# Fitting an antibody Fv to a heavy-metal-associated domain

The target is a heavy-metal-associated domain-containing protein from Nafulsella turpanensis, and the sequence shown may be just one domain of it.

Target sequence: MEQNVKTRKFKTDINCDSCVRNVMPYLNSVSSVTSWNVDTTDKGKILTVHGTFKDEEVEQAVKDAGFIIRG

Starting Fv: VH: QVQLQESGPGLVKPSETLSLTCAVSGYSISSFQLLGWIRQPPGKGLEWIGSIYQRRITFYNPSLKSRVTISVDTSKNQFSLKLSSVTAADTAVYYCAGQTLSGMIFDNWGQGTLVTVSS VL: QSVLTQPPSVSAAPGQKVTISCSGSSSNIGKFGASWYQQLPGTAPKLLIYDNNKRPSGIPDRFSGSKSGTSATLGITGLQTGDEADYYCGTLDDNSDYVFGGGTKLEIK

Here is the predicted structure of the unmutated complex.
Amino acid sequence: MEQNVKTRKFKTDINCDSCVRNVMPYLNSVSSVTSWNVDTTDKGKILTVHGTFKDEEVEQAVKDAGFIIRG
Amino acid sequence: QVQLQESGPGLVKPSETLSLTCAVSGYSISSFQLLGWIRQPPGKGLEWIGSIYQRRITFYNPSLKSRVTISVDTSKNQFSLKLSSVTAADTAVYYCAGQTLSGMIFDNWGQGTLVTVSS
Amino acid sequence: QSVLTQPPSVSAAPGQKVTISCSGSSSNIGKFGASWYQQLPGTAPKLLIYDNNKRPSGIPDRFSGSKSGTSATLGITGLQTGDEADYYCGTLDDNSDYVFGGGTKLEIK
Repeated sequence: MEQNVKTRKFKTDINCDSCVRNVMPYLNSVSSVTSWNVDTTDKGKILTVHGTFKDEEVEQAVKDAGFIIRG
Repeated sequence: QVQLQESGPGLVKPSETLSLTCAVSGYSISSFQLLGWIRQPPGKGLEWIGSIYQRRITFYNPSLKSRVTISVDTSKNQFSLKLSSVTAADTAVYYCAGQTLSGMIFDNWGQGTLVTVSS
Repeated sequence: QSVLTQPPSVSAAPGQKVTISCSGSSSNIGKFGASWYQQLPGTAPKLLIYDNNKRPSGIPDRFSGSKSGTSATLGITGLQTGDEADYYCGTLDDNSDYVFGGGTKLEIK
């Protein structure tokens, strides 16, 4: 199956180092994600994700970690 | 192509600080998702010491947390371990390791270096 | 404070198959992907399996992994003398700490 490598930005409430610590095991378990980051110095609260993931995989991982995510 | 190599003193006196550096070649250290240190006492199993994400967000084994510092020097493409107040129980082979691809913790390891804590 | 429990040793003859278990909890294996590492004598660990059942490039398909509930299993078929090694499971826990199992020595007899 052909899958496009993509970069997606998600609005979340992940906005601090403690938040990143808590979400890390959930996002690092999504094998279709190549990399992800949150700039905790940026007021935008944007989760940037690279990979071949379906958006639902990332959204579910963030929700499972106890955070809010909006497409 | 990606290579990690530990370096530092092989002998450390009790109560002193164990200090190791991991040099990364063939890959930018900023591209690792996690960088970590793992140790293995002679004849024993693997023990995770700690990890660092985005050069500043650290995760430390609770049993070692008060004595551990992990930091990254991106200009040298290296990261380091400091373990303070060592005892003979800290004698081990120390490995640096990293995660380059999501889901693959840890997909890259150094060769390991033996550190002996002895007077 | 997570603990992953593995049998201390297993043994089998060349050509046979073996499984190695890793028992965890709902706070680790039950939530997150399990990994398996091979440590050949005198060498660094090498990732064999990630995300429960996936193989990194270059790992032959006679190495397999699975998870059921809070337990992970490594399977090795077509055993070769070169497979004699220590095998560790590992995973993240919900405190974001990494944890290794105690290790299993595979002897080929």

All structures here are computed, and each effect reported reflects how a modelled interface is rated, with nothing measured. Binder residues are marked HC (heavy chain) or LC (light chain), and unmarked residues belong to the target. Numbering runs sequentially along each chain instead of following an antibody scheme.

The starting design sits across a target helix and the neighbouring strand. In CDR-H2, HC Tyr53, HC Ile57 and HC Phe59 together cover Val20, Arg21, Met24 and Trp36, while HC Arg56 forms a salt bridge with Asp17. CDR-H1 touches Met24 and Ser35, and CDR-H3 reaches Asn28, Val33 and Thr34. The light chain meets the helix around Pro25 and the following loop at Ser31. Each variant is built from, and compared with, the working design, meaning the best so far.

## 1. HC Gln54 to His

Swapping HC Gln54 to His is predicted to be very harmful. The glutamine, in CDR-H2, only grazes Asn37 and Val38 on the target strand, yet with histidine the complex has no reliable pose. A rigid ring may fit less easily here than a flexible amide, but such light contact does not explain so large an effect. The starting design stays.

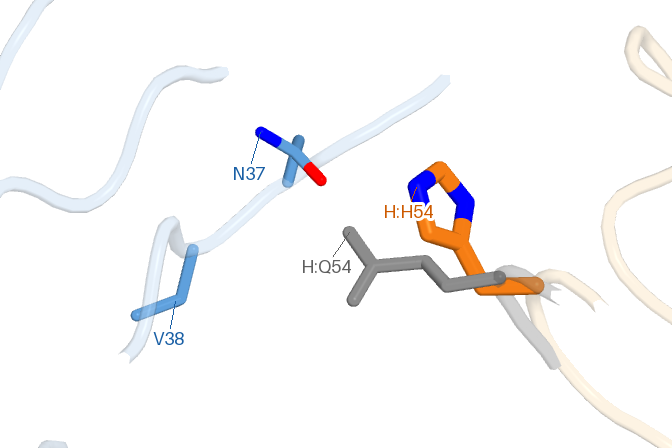
HC Gln54 to His beside target Asn37 and Val38, with the old side chain gray, the new one orange and target residues blue. The close-ups each come from a single predicted structure, whose polar contacts are dashed; only those that persist from model to model count as bonds in the text.

## 2. HC Gly103 to Trp and LC Asp51 to Glu

Together, HC Gly103 to Trp and LC Asp51 to Glu are predicted to be severely harmful. In the working design, the CDR-H3 glycine makes a backbone-to-backbone hydrogen bond with Asn28, and the CDR-L2 aspartate bonds to Ser31. The variant cannot be placed with confidence. Tryptophan could crowd a close backbone approach, and the longer glutamate could overshoot its partner, but the effects cannot be separated. Neither swap is kept.

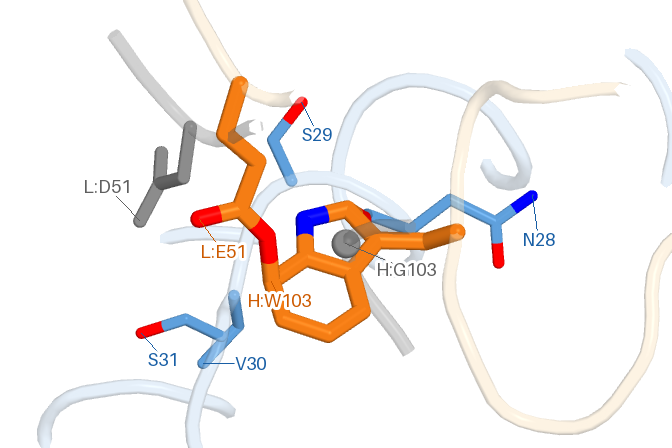
HC Gly103 to Trp and LC Asp51 to Glu, with target Asn28, Ser29, Val30 and Ser31.

## 3. HC Tyr53 to Asn

HC Tyr53 to Asn is predicted to be strongly harmful. The tyrosine lies against Val20 and Trp36, bridging helix and strand, and hydrogen-bonds to the Trp36 backbone. With asparagine, no dependable binding position emerges. A short polar side chain probably cannot cover this hydrophobic patch, and the tyrosine stays.

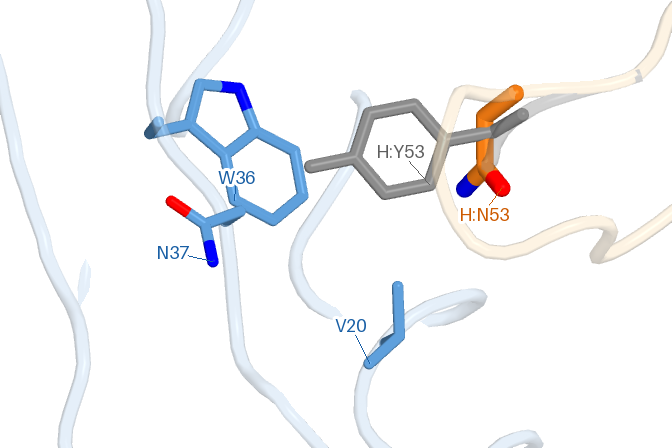
HC Tyr53 to Asn near target Val20, Trp36 and Asn37, with the variant overlaid on the earlier design's pose.

## 4. HC Tyr53 to Arg and LC Ser96 to Thr

Combining HC Tyr53 to Arg with LC Ser96 to Thr is predicted to be very harmful. The tyrosine covers Val20 and Trp36, while the CDR-L3 serine bonds to the Arg21 backbone and touches Pro25. After the swaps the pose is uncertain. Arginine has reach, but would bring a charge to a nonpolar surface. Threonine keeps a hydroxyl and adds a methyl group, whose own effect is unknown. Both are dropped.

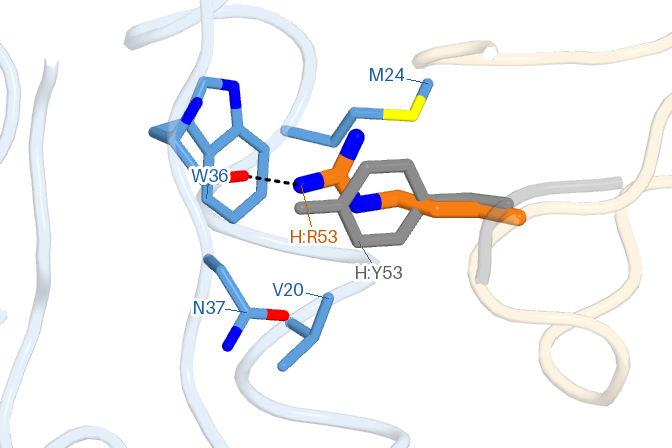
HC Tyr53 to Arg, with target Val20, Met24, Trp36 and Asn37.

## 5. HC Met104 to Lys and LC Asp51 to Thr

The pairing of HC Met104 to Lys and LC Asp51 to Thr is predicted to be helpful. HC position 104, in CDR-H3, has no lasting target contact with either side chain. LC Thr51 still rests against Ser31 but lacks the aspartate's hydrogen bond.

Elsewhere, HC Ser102 gains a hydrogen bond to Asn28, while those from HC Tyr53 to Trp36, HC Gly103 to Asn28 and LC Lys54 to Ser31 disappear. These contacts offer no clear reason for the gain, and neither swap can be credited alone. Both enter the working design.

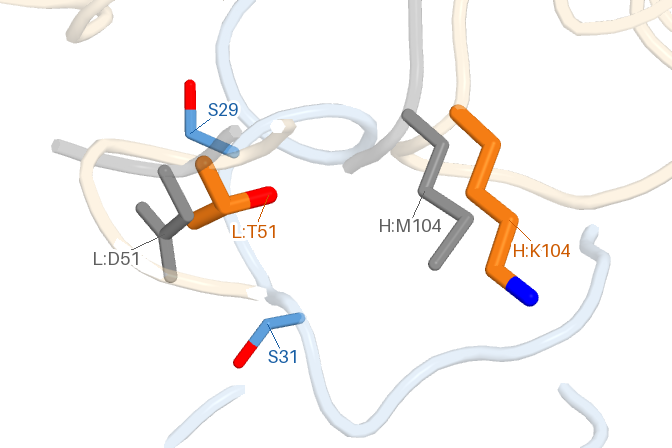
LC Asp51 to Thr and HC Met104 to Lys, with target Ser29 and Ser31.

## 6. HC Gln33 to Phe

On its own, HC Gln33 to Phe is predicted to be helpful. In the working design, this CDR-H1 glutamine touches Ser35 and bonds to the Trp36 backbone. Phenylalanine gives up that bond and settles against Met24, Asn28 and Trp36. HC Leu34 also regains contact with Met24, and HC Ser102 shifts toward hydrogen bonds involving backbone atoms at Asn28 and Val33.

The likely lesson is that covering the nonpolar surface between helix and strand is worth more here than the glutamine's polar contact. The swap is carried forward.

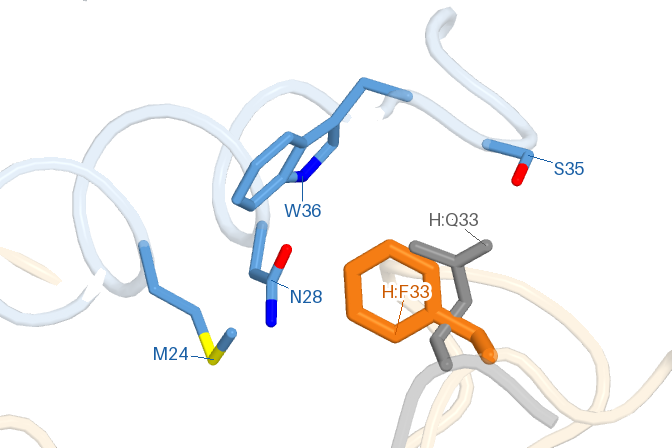
HC Gln33 to Phe among target Met24, Asn28, Ser35 and Trp36.

## 7. HC Leu34 to Ala and LC Leu92 to Arg

Taken together, HC Leu34 to Ala and LC Leu92 to Arg are predicted to be highly harmful. The leucines lie against Met24 and Pro25, respectively. The alanine no longer holds a target contact, and the arginine meets Asn28 instead, bonding to its backbone.

HC Phe33 also loses Met24, and HC Tyr53 loses Val20 and Trp36. New polar contacts, including one from HC Gln54 to the Trp36 backbone, apparently cannot make up for the lost hydrophobic packing. The working design keeps both leucines.

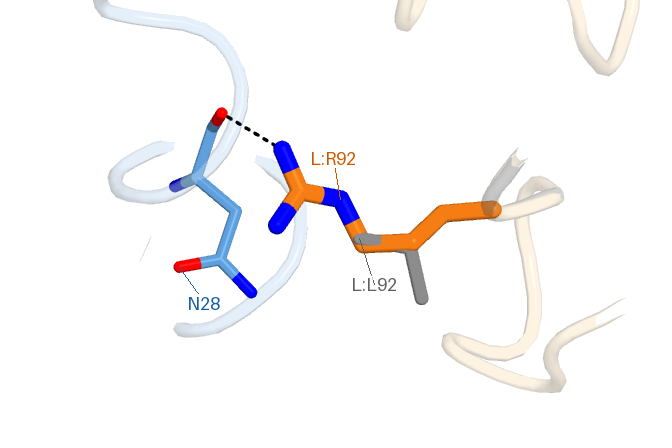
LC Leu92 to Arg beside target Asn28, with the old binder overlaid on the new pose.

## 8. HC Tyr53 to Phe and LC Leu92 to Ile

HC Tyr53 to Phe, made alongside LC Leu92 to Ile, is predicted to be helpful. The phenylalanine covers Val20, Met24 and Trp36 just as the tyrosine does, and the isoleucine keeps the contact with Pro25. HC Phe33 additionally reaches Ser35.

The tyrosine's bond to Trp36 is already absent from the working design, so removing its hydroxyl may spare the cost of burying an unpaired polar group. Isoleucine could also fit the proline better, and the contacts do not show which matters. Both swaps join the working design.

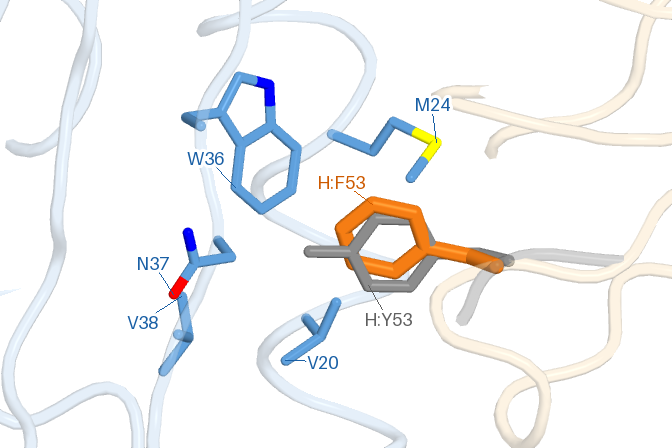
HC Tyr53 to Phe, with target Val20, Met24, Trp36, Asn37 and Val38.

## 9. HC Phe59 to Tyr and LC Phe32 to Tyr

Making both HC Phe59 to Tyr and LC Phe32 to Tyr is predicted to be very harmful. Each ring keeps its partners: Arg21 and Met24 for the heavy-chain residue, and Pro25 and Tyr26 for the one in CDR-L1. However, HC Phe33 and HC Leu34 both lose Met24, and HC Ser102 loses its bond to the Val33 backbone, despite gaining other contacts. One or both added hydroxyls may shift how the Fv sits on the helix. Neither is adopted.

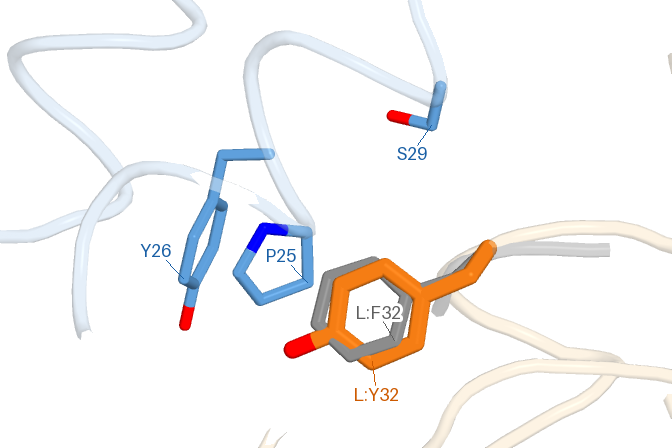
LC Phe32 to Tyr near target Pro25, Tyr26 and Ser29.

## 10. HC Ser102 to Tyr

Changing HC Ser102 to Tyr is predicted to be strongly harmful. The serine takes part in backbone hydrogen bonds at Asn28, Val33 and Thr34. Tyrosine reaches further, bonding to the backbone from Leu27 through Val30 and touching residues that include Val33, Thr34 and Trp36.

Meanwhile, HC Phe33 and HC Leu34 come away from Met24, and HC Leu101 from Thr34. The large ring seems to make its contacts at its neighbours' expense. The serine stays.

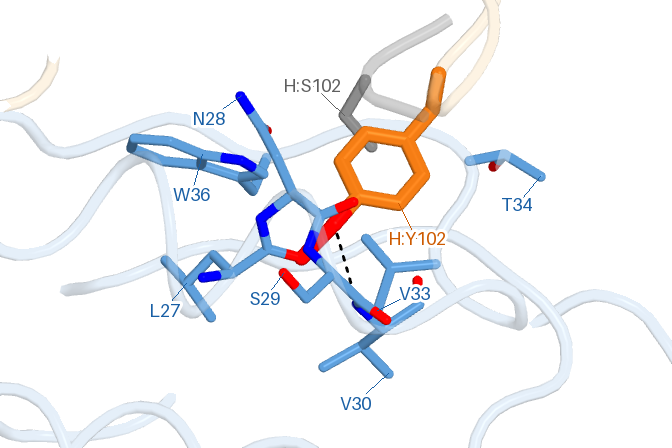
HC Ser102 to Tyr, with target Leu27, Asn28, Ser29, Val30, Val33, Thr34 and Trp36.

## 11. HC Phe53 to Met and HC Ile57 to Thr

The double swap of HC Phe53 to Met and HC Ile57 to Thr is predicted to be harmful. Methionine holds none of the ring's contacts with Val20, Met24 and Trp36. Where isoleucine covers Asp17, Val20 and Arg21, threonine only brushes Asp17. HC Phe33 loses Met24 as well. A flexible chain and a smaller, more polar residue probably leave this surface poorly covered, though their shares are unknown. The working design is unchanged.

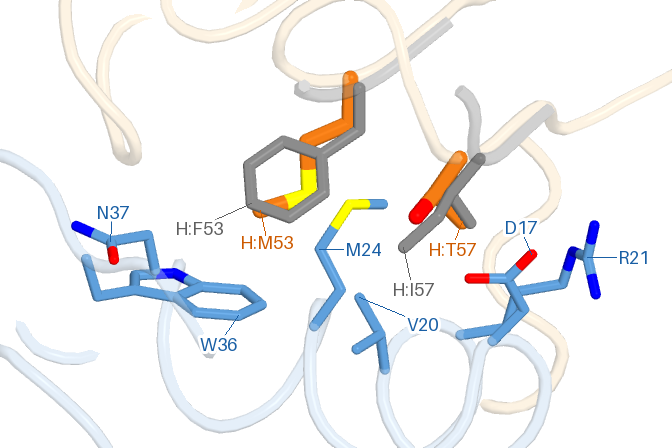
HC Phe53 to Met and HC Ile57 to Thr, with target Asp17, Val20, Arg21, Met24, Trp36 and Asn37.

## 12. HC Phe32 to Leu and HC Phe59 to Tyr

When HC Phe32 to Leu accompanies HC Phe59 to Tyr, the result is predicted to be harmful. HC position 32, in CDR-H1, has no steady hold on the target before or after. HC Tyr59 keeps Arg21 and Met24 and adds a hydrogen bond to the Arg21 backbone. As in variant 9, HC Phe33 and HC Leu34 lose Met24, which casts suspicion on the shared tyrosine. The pair is set aside.

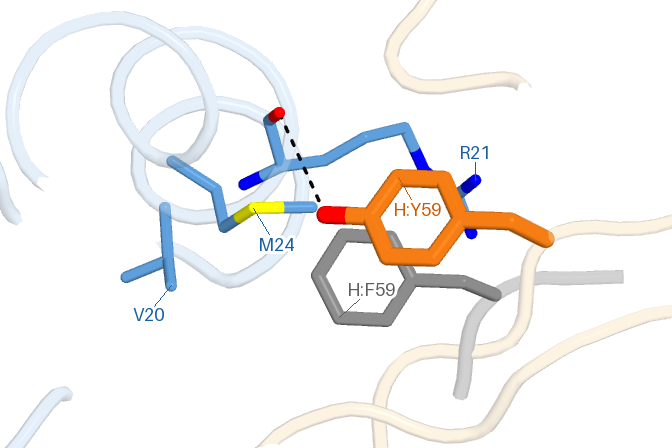
HC Phe59 to Tyr beside target Val20, Arg21 and Met24.

## 13. LC Lys54 to Asn and LC Ile92 to Thr

Jointly, LC Lys54 to Asn and LC Ile92 to Thr are predicted to be harmless, leaving the design about level. The lysine rests against Ser31, which the shorter asparagine scarcely reaches. Threonine, branched like isoleucine, still meets Pro25. HC Phe33 loses Met24 here too, so that loss alone need not be costly. These light-chain positions appear to have some latitude, but without a gain the working design stays.

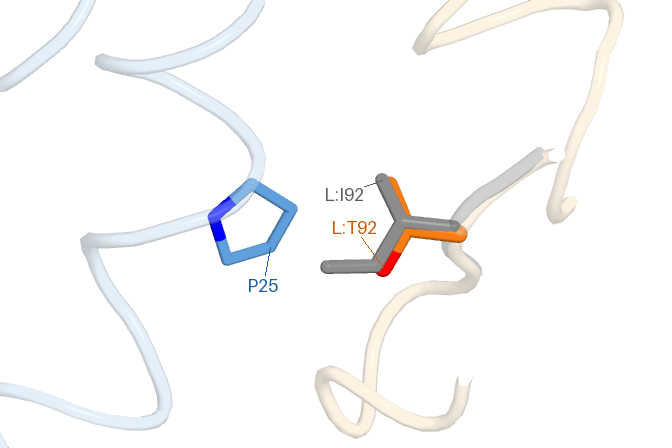
LC Ile92 to Thr beside target Pro25.

## 14. HC Phe59 to Tyr

By itself, HC Phe59 to Tyr is predicted to be very harmful. The ring still lies against Arg21 and Met24, and the tyrosine bonds to the Arg21 backbone. Once more, HC Phe33 and HC Leu34 lose Met24, and HC Ser102 loses its bond to Val33.

All the variants carrying this tyrosine share those losses, suggesting that making room for the hydroxyl disturbs the wider fit. It could account for variant 9 without any fault in LC Tyr32, though why variant 12 suffers less is unclear. Phenylalanine is retained.

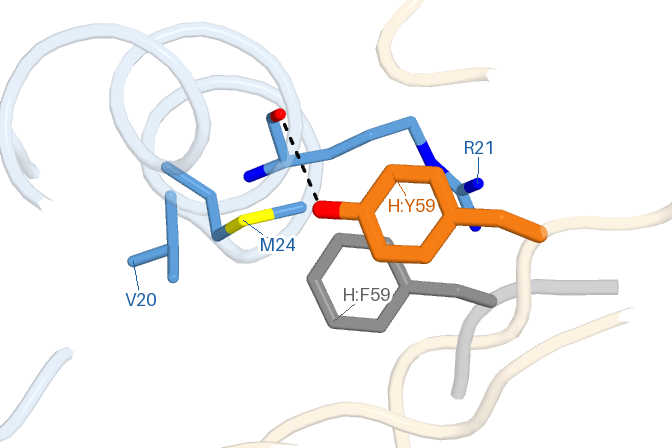
HC Phe59 to Tyr, with target Val20, Arg21 and Met24.

## 15. HC Ser102 to Asn and LC Ser96 to Glu

In combination, HC Ser102 to Asn and LC Ser96 to Glu are predicted to be severely harmful. The asparagine keeps the serine's backbone pairing with Thr34 and bonds to the backbone of Asn28, Val30 and Val33. The glutamate trades the serine's bond to the Arg21 backbone for contact with Arg21 and Pro25, without forming a salt bridge.

HC Phe33 loses Met24, HC Leu101 loses Thr34, and LC Phe32 loses Tyr26. Either larger side chain may be displacing its neighbours, and both serines are kept.

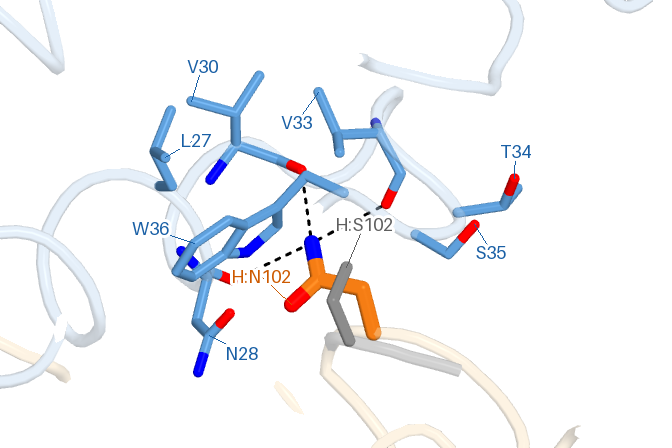
HC Ser102 to Asn, with target Leu27, Asn28, Val30, Val33, Thr34, Ser35 and Trp36.

## The resulting design

The best design overall is variant 8, which carries HC Gln33 to Phe, HC Tyr53 to Phe, HC Met104 to Lys, LC Asp51 to Thr and LC Leu92 to Ile. It is predicted to be far better than the start, although its modelled interface is only moderately confident and real binding is untested.

Final Fv: VH: QVQLQESGPGLVKPSETLSLTCAVSGYSISSFFLLGWIRQPPGKGLEWIGSIFQRRITFYNPSLKSRVTISVDTSKNQFSLKLSSVTAADTAVYYCAGQTLSGKIFDNWGQGTLVTVSS VL: QSVLTQPPSVSAAPGQKVTISCSGSSSNIGKFGASWYQQLPGTAPKLLIYTNNKRPSGIPDRFSGSKSGTSATLGITGLQTGDEADYYCGTIDDNSDYVFGGGTKLEIK

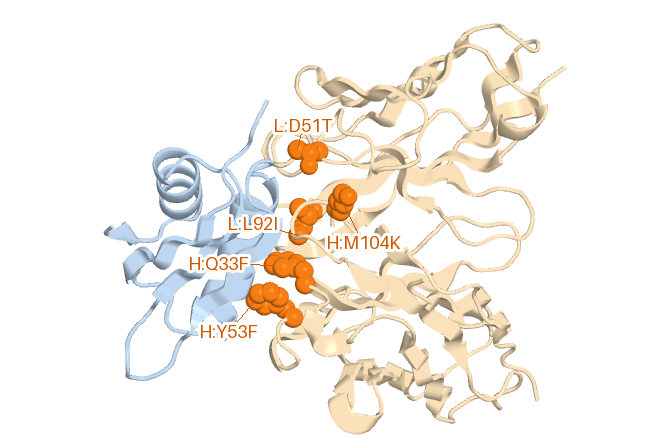
The whole final complex, with the target pale blue, the binder pale orange and side chains that differ from the start shown as orange spheres.

## What this target wants from a binder

The predictions favor hydrophobic cover over Val20, Met24 and Trp36, where helix meets strand. Phenylalanine suits HC 33, HC 53 and HC 59, supported by HC Leu34 and HC Ile57. The gain at HC 33 is the only one traced to a single swap. Around this centre, the best model has HC Arg56 paired with Asp17, HC Gln54 beside Asn37, and LC Phe32 and LC Ile92 against Pro25.

Small serines are favored at HC 102 and LC 96, where they bond to the target backbone, though the evidence for LC 96 comes only from paired swaps. The contacts with Ser31 look less demanding, since their hydrogen bonds are lost in a design that improves.

The predictions argue against asparagine at HC 53, histidine at HC 54, and tyrosine at HC 59 or HC 102. Paired swaps also caution against arginine or methionine at HC 53, bulk at HC 103, and trimming HC Leu34 or HC Ile57. Above all, they favor keeping the hydrophobic centre seated over adding hydrogen bonds that disturb it.